# Side-chain changes in a nanobody designed against bacterial phosphoribosyl-ATP diphosphatase

The starting design was a 123-residue nanobody, modelled against a largely helical face of bacterial phosphoribosyl-ATP diphosphatase. All structures and binding effects described here were computed, and none was measured. Residues are numbered sequentially along each chain, not by an antibody scheme.

Target sequence: MSKDWVDDIYQMQSKYRTRDWVENNPEKLKEFLKFRIAFLQEELDETRQAYMLNDAEEVVDGLIDLCVVAIGTLDAFGVDPYKAWDEVLYANMRKNVGVKAERPNPLGLPDLVKPEDWEAPSHKGNHGKFNDI

Starting nanobody: QVQLQESGGGLVQAGGSLRLSCTASGRRRSLSVMGWFRQAPGKEREFVATVNRLLGITDYADSVKGRFTISRDNAKNTVYLQMNSLKPEDTAVYYCAADRWGFELTLENADYWGQGTQVTVSS

The two are predicted to dock like this:
């Protein structure tokens, strides 16, 4: 049973030779990114449709497929997904659980409140080939 | 799970035309690429044409460019191969193939295959 989705998807992308294709086709990267974004949109649409049809199997599959496409796109464009993940995780884990005074919380759900020294995640230096489109 | 069914093969005179169809059935989830390969007797299976479903981008083997046209009907989960100006060397079993994830369709990444349909071009 795998516990490292980033490594799993790296191996999947190797099987499809996606990184090799990207290296050999730099002029097509804009079109490839458009393809991956369209793929994410379709997976989201299919997941919404599964929800509307009460199809739990397809909801689960669609949510997983969104992760596969997203992580695979970071991998294909040479972003370090672990570093990107840590930036987001660290920023969110520094927030405190509370209720923001300035907005309604009608469901009573926990909310995250920023400390005064909180910093947003930064992916500077980890944009991969997204700078080259 | 996903099944591909070809139709439209047959016997045709050189210079004639045929239109192949391939319909995907099974789960509702779309396949990202679909296309056609062919295998003549005693030869290796070779690429013919492909279409990327999401962007509409097509590609063709050099041997069929200008004569064959691939198209799709997403509502019917069907791809078509219009084959014009057929030559005896186009005689082969034509296989529909598809993949869930790929940007391009290759022999290595094609996860789904049809049973094949015979196209015979007589001189």
């Amino acid at each position: 049973m795998s516990k490292d989705w980033v490594d799993d998807i790296y191996q999947m992308q190797s099987k499809y030779r996606t990184r090799d294709w990207v290296e050999n086709n730099p002029e097509k990267l804009k079109e490839f990114l458009k393809f991956r974004i369209a793929f994410l949109q379709e997976e989201l649409d299919e997941t919404r449709q599964a929800y509307m049809l009460n199809d739990a199997e397809e909801v689960v599959d669609g949510l997983i497929d969104l992760c596969v496409v997203a992580i695979g796109t970071l991998d294909a464009f040479g972003v370090d997904p672990y570093k990107a993940w840590d930036e987001v995780l660290y920023a969110n884990m520094r927030k405190n659980v509370g209720v923001k005074a300035e907005r309604p919380n009608p469901l009573g759900l926990p909310d995250l409140v920023k400390p005064e020294d909180w910093e947003a995640p930064s992916h500077k230096g980890n944009h991969g080939k997204f700078n080259d489109i | 799970q996903v099944q591909l069914q070809e139709s439209g093969g047959g016997l045709v005179q050189a210079g004639g035309s045929l239109r192949l169809s391939c319909t995907a059935s099974g789960r509702r989830r779309s396949l990202s690429v679909m296309g056609w390969f062919r295998q003549a007797p005693g030869k290796e299976r070779e690429f013919v044409a492909t279409v990327n479903r999401l962007l509409g981008i097509t590609d063709y083997a050099d041997s069929v460019k200008g004569r064959f046209t691939i198209s799709r009907d997403n509502a019917k989960n069907t791809v078509y191969l219009q084959m014009n100006s057929l030559k005896p060397e186009d005689t082969a079993v034509y296989y529909c193939a598809a993949d869930r994830w790929g940007f391009e369709l290759t022999l290595e990444n094609a996860d789904y295959w049809g049973q094949g349909t015979q196209v015979t071009v007589s001189s």

In CDR1, binder R27 lay against target E58, while S30 hydrogen-bonded to E42 and, through its backbone, to E46. In CDR2, R53 formed a salt bridge with target E42, L54 rested on F35 and F39, and L55 on E31. In CDR3, R100 lay on target F39 and paired with E43 and D65, W101 occupied a mostly hydrophobic patch, and F103 met W21 and F32. Each design altered the running best, initially this sequence.

## W101Y

Binder W101 in CDR3 contacted target M12, Y16, F39, D65, V68 and V69. Changing it to tyrosine was predicted to leave the complex about as stable, and the change was not kept. Y101 retained F39, V68 and V69 and hydrogen-bonded to D65, which may have offset the loss of M12 and Y16.

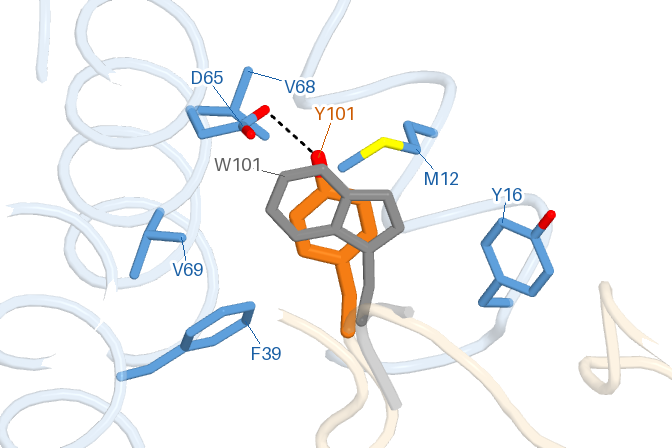
W101Y with target M12, Y16, F39, D65, V68 and V69; close-ups show the old side chain in gray, the new in orange and target residues in blue. These views use one predicted model apiece and draw its polar contacts as dashes; the text counts only contacts that most of the models share.

## S32Y and L54F

Binder S32 in CDR1 grazed target F35 and F39, and L54 in CDR2 rested on both. For the double variant, the modelled interface bound no differently, and neither change was kept. Y32 met F35, F54 lay against W21, E31, F32 and F35, and binder D99 reached Y16. The extra aromatic bulk apparently rearranged the packing without improving it.

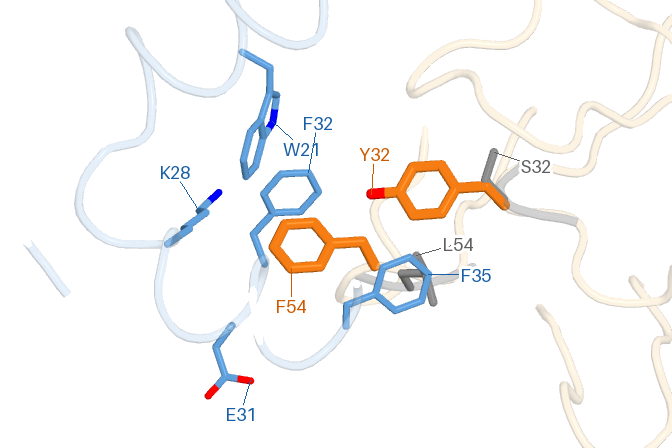
L54F and S32Y with target W21, K28, E31, F32 and F35, the old binder overlaid on the new pose.

## E108T

Binder E108 in CDR3 had no persistent target contact. The E108T variant's predicted affinity was maintained, and the running best stood. Threonine also made no lasting contact, suggesting a position outside the interface.

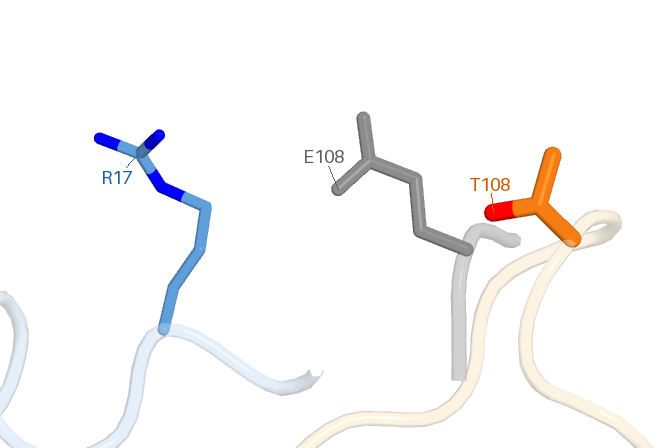
E108T with target R17.

## R29Y

Binder R29 in CDR1 only brushed target E46. With R29Y, computed binding held steady, and arginine was retained. Y29 found no regular partner, although binder D99 met target Y16. Arginine probably contributed little in this pose.

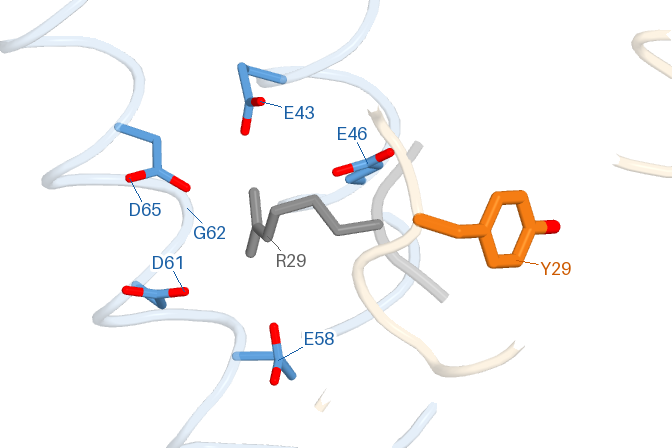
R29Y with target E43, E46, E58, D61, G62 and D65.

## L54R

Binder L54 in CDR2 sat on target F35 and F39. Introducing arginine was predicted to improve binding, and this design became the running best. R54 kept both contacts, reached A38 and formed a salt bridge with E42. Binder S30 lost its hydrogen bond to E42, while D99 gained contact with Y16. Arginine likely suited this boundary because its aliphatic stem could cover the rings while its charged tip reached the acid.

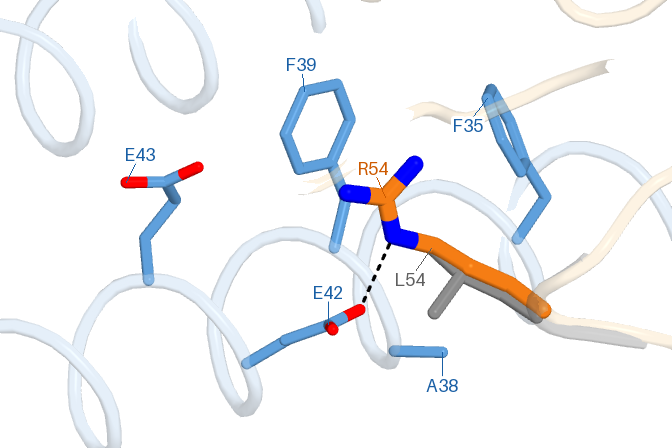
L54R with target F35, A38, F39, E42 and E43.

## W101Y and E104S

In CDR3, binder W101 filled the patch around target F39, V68 and V69, and E104 hydrogen-bonded to W21. The computed binding outlook for the pair was strongly negative, and it was discarded. No reliable pose emerged. Since W101Y alone had been tolerated, suspicion fell on E104S or the combination, although the background now included R54.

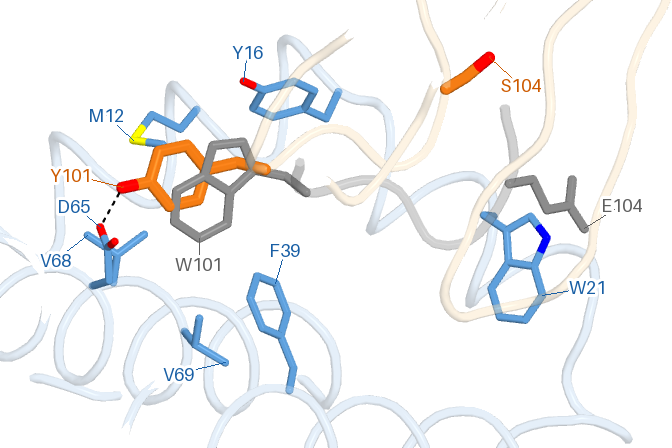
W101Y and E104S with target M12, Y16, W21, F39, D65, V68 and V69.

## L55M and G102P

Binder L55 in CDR2 rested on target F35, and G102 in CDR3 skimmed Y16 and F35. Together, the changes left predicted stability essentially unchanged and were not adopted. M55 contacted K34 and F35, and P102 lay on Y16. Hydrogen bonds appeared from binder S30 to E42 and from D111 to Y16, but these added contacts brought no evident benefit.

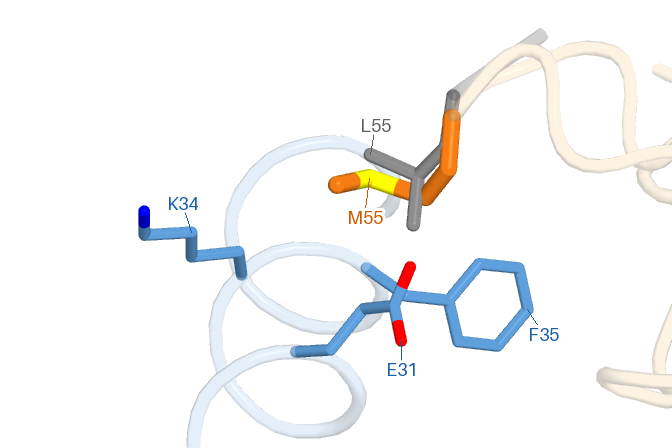
L55M with target E31, K34 and F35.

## S32G

Binder S32 in CDR1 lay against target F35. For the S32G variant, the interface was predicted to bind far worse, so serine stayed. The model gave no dependable pose. Because tyrosine had been tolerated here alongside L54F, the position may need a side chain to touch F35 or restrain the loop.

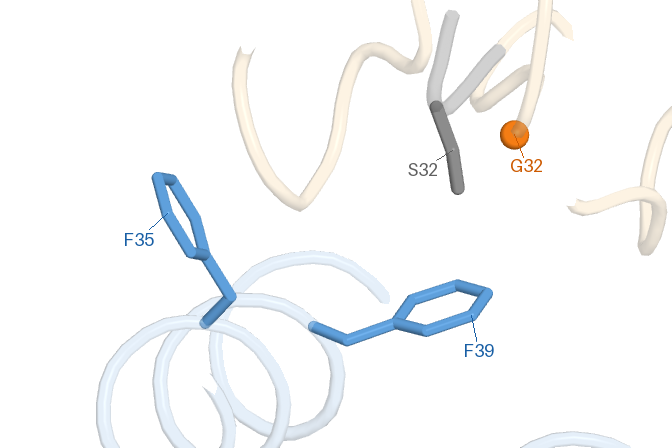
S32G with target F35 and F39.

## L55F

Binder L55 in CDR2 contacted target F35. The L55F variant's predicted affinity decreased, and it was set aside. Its placement was uncertain, leaving no contacts to explain the result. A rigid ring may fit less easily than leucine or the flexible methionine tolerated earlier.

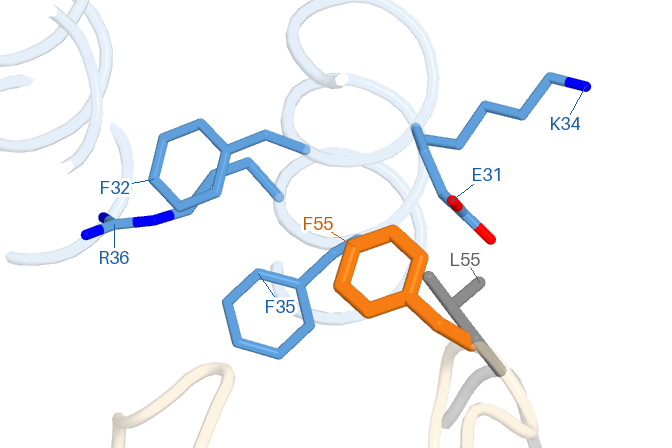
L55F, overlaid on the earlier design's pose, with target E31, F32, K34, F35 and R36.

## R54P and D99E

Binder R54 in CDR2 covered target F35, A38 and F39 and paired with E42, while D99 in CDR3 lay against Y16 and hydrogen-bonded to it. With both changed, modelled binding deteriorated, and the running best stood. No pose could be trusted. Proline cannot form a salt bridge and glutamate could misplace the carboxylate, but their effects were not separated.

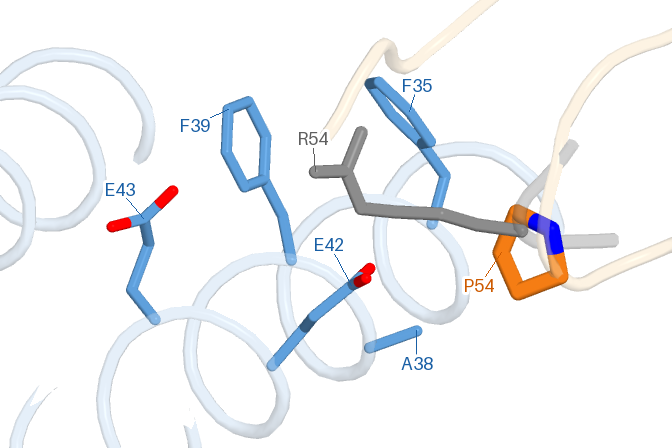
R54P, overlaid on the earlier design's pose, with target F35, A38, F39, E42 and E43.

## I57T

Binder I57 in CDR2 pressed against target E31. Introducing threonine was predicted to improve binding greatly, making this the running best. T57 barely reached E31, while binder F103 gained contact with E31 and R100 with F39. A smaller, polar residue beside the acid may have let CDR3 settle, though the contacts hardly explained so large a gain.

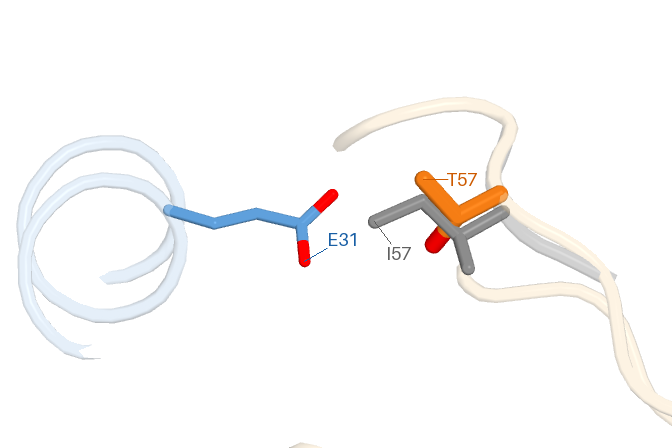
I57T with target E31.

## W101L and E104G

Binder W101 still spanned the patch from target M12 and Y16 to V68 and V69, and its CDR3 neighbour E104 hydrogen-bonded to W21. The predicted outlook for this pair was strongly unfavorable, and neither change was kept. No credible pose was found. Leucine may have underfilled the patch and glycine could not reproduce the side-chain hydrogen bond, but neither was tested alone.

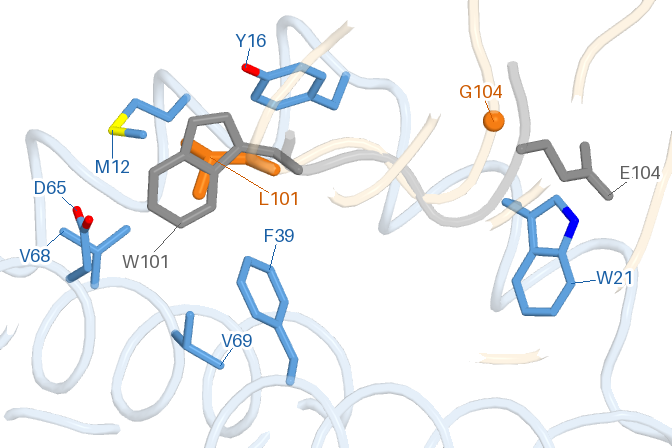
W101L and E104G with target M12, Y16, W21, F39, D65, V68 and V69.

## R27G and R54K

Binder R27 in CDR1 formed a salt bridge with target E58, and R54 in CDR2 lay on F35 and F39 while pairing with E42. The changes were predicted to destabilize the complex and were dropped. G27 made no lasting contact, whereas K54 covered F35, A38 and F39 and kept the E42 bridge. Binder R29 switched from D65 to E43 and E46, and D99 lost Y16. The contacts did not single out a cause.

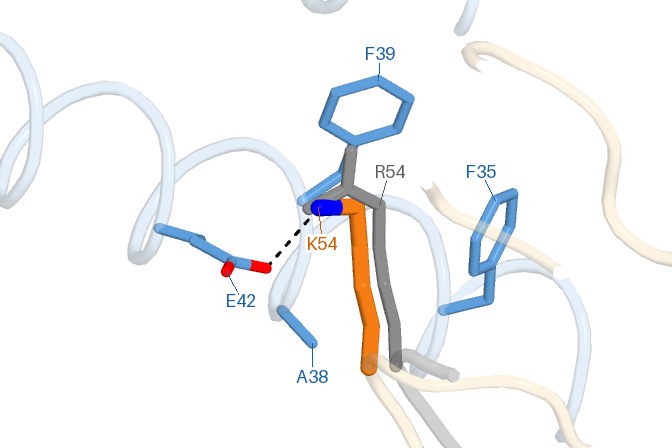
R54K with target F35, A38, F39 and E42.

## D99L

Binder D99 in CDR3 touched target Y16 and hydrogen-bonded to it. For the D99L variant, the computed interface bound far worse, so aspartate remained. L99 still met Y16 but without the hydrogen bond. Binder S30 gained a hydrogen bond to E43, while R29 lost D65, R100 its packing on F39, and N109 its contact with Y16. These scattered losses suggested that aspartate helped organize the loops.

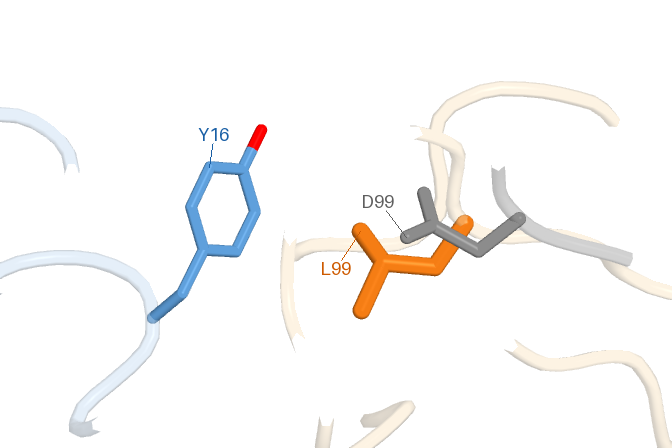
D99L with target Y16.

## R27G and G102M

Binder R27 in CDR1 paired with target E58, and G102 in CDR3 barely reached Y16 and F35. The double variant's predicted affinity increased, and it became the running best. G27 had no persistent contact, M102 lay on Y16, and binder E104 gained a salt bridge with K28. D99 lost its Y16 contacts, and W101 lost D65. Methionine may have covered Y16 more usefully than glycine or proline, but neither change was isolated. R27G had now appeared in both a better and a worse design, so its own effect remained unclear.

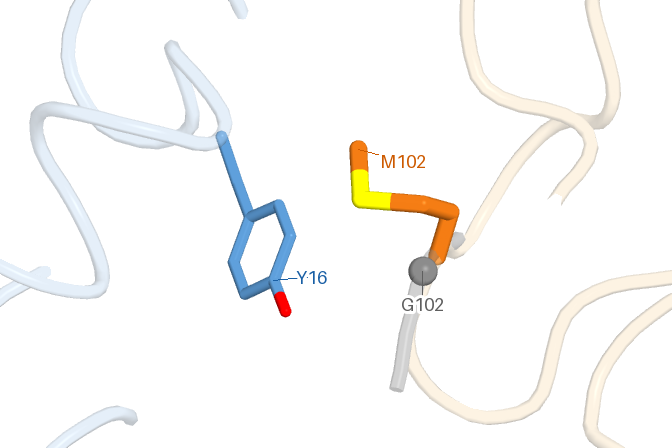
G102M with target Y16.

## The final design

The best design overall carried R27G, L54R, I57T and G102M. It was predicted to bind far better than the start, with moderate confidence in its interface.

Final nanobody: QVQLQESGGGLVQAGGSLRLSCTASGGRRSLSVMGWFRQAPGKEREFVATVNRRLGTTDYADSVKGRFTISRDNAKNTVYLQMNSLKPEDTAVYYCAADRWMFELTLENADYWGQGTQVTVSS

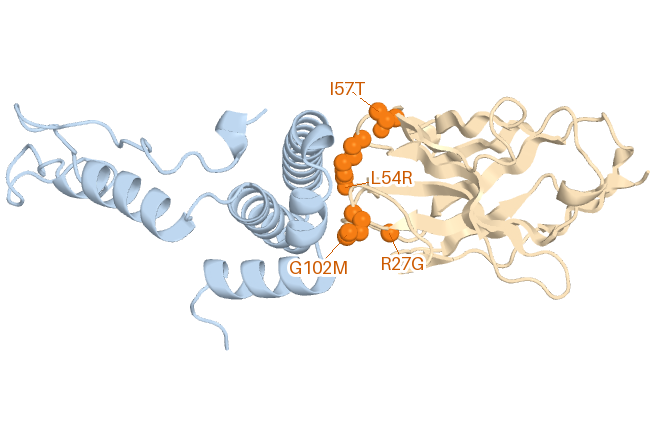
The final complex, with the target in pale blue, the binder in pale orange and side chains that differ from the start as orange spheres.

## What the predictions favor

The predictions favored hydrophobic cover for the target's aromatic surface, with positive charge along its acidic edge. In the final model, binder W101 covered target F39, V68 and V69, F103 met W21, E31, F32 and F35, and M102 lay on Y16. Binder S32, N52 and L55 surrounded target F35. Along the edge, binder R28 paired with D55 and E58, R29 with E43, E46, E58 and D61, R53 with E42, and R100 with E43 and D65, although not all of these pairings were tested.

The clearest preferences were arginine at binder position 54, joining target F35 and F39 to E42, and a small polar threonine at 57, near E31. The results also supported an aromatic residue at 101, aspartate at 99, and glutamate at 104 facing target W21 and K28, though the evidence for 104 came only from paired changes. The predictions argued against glycine at 32, phenylalanine at 55, leucine at 99, and replacing 101 and 104 together. Additional contacts alone did not guarantee better predicted binding.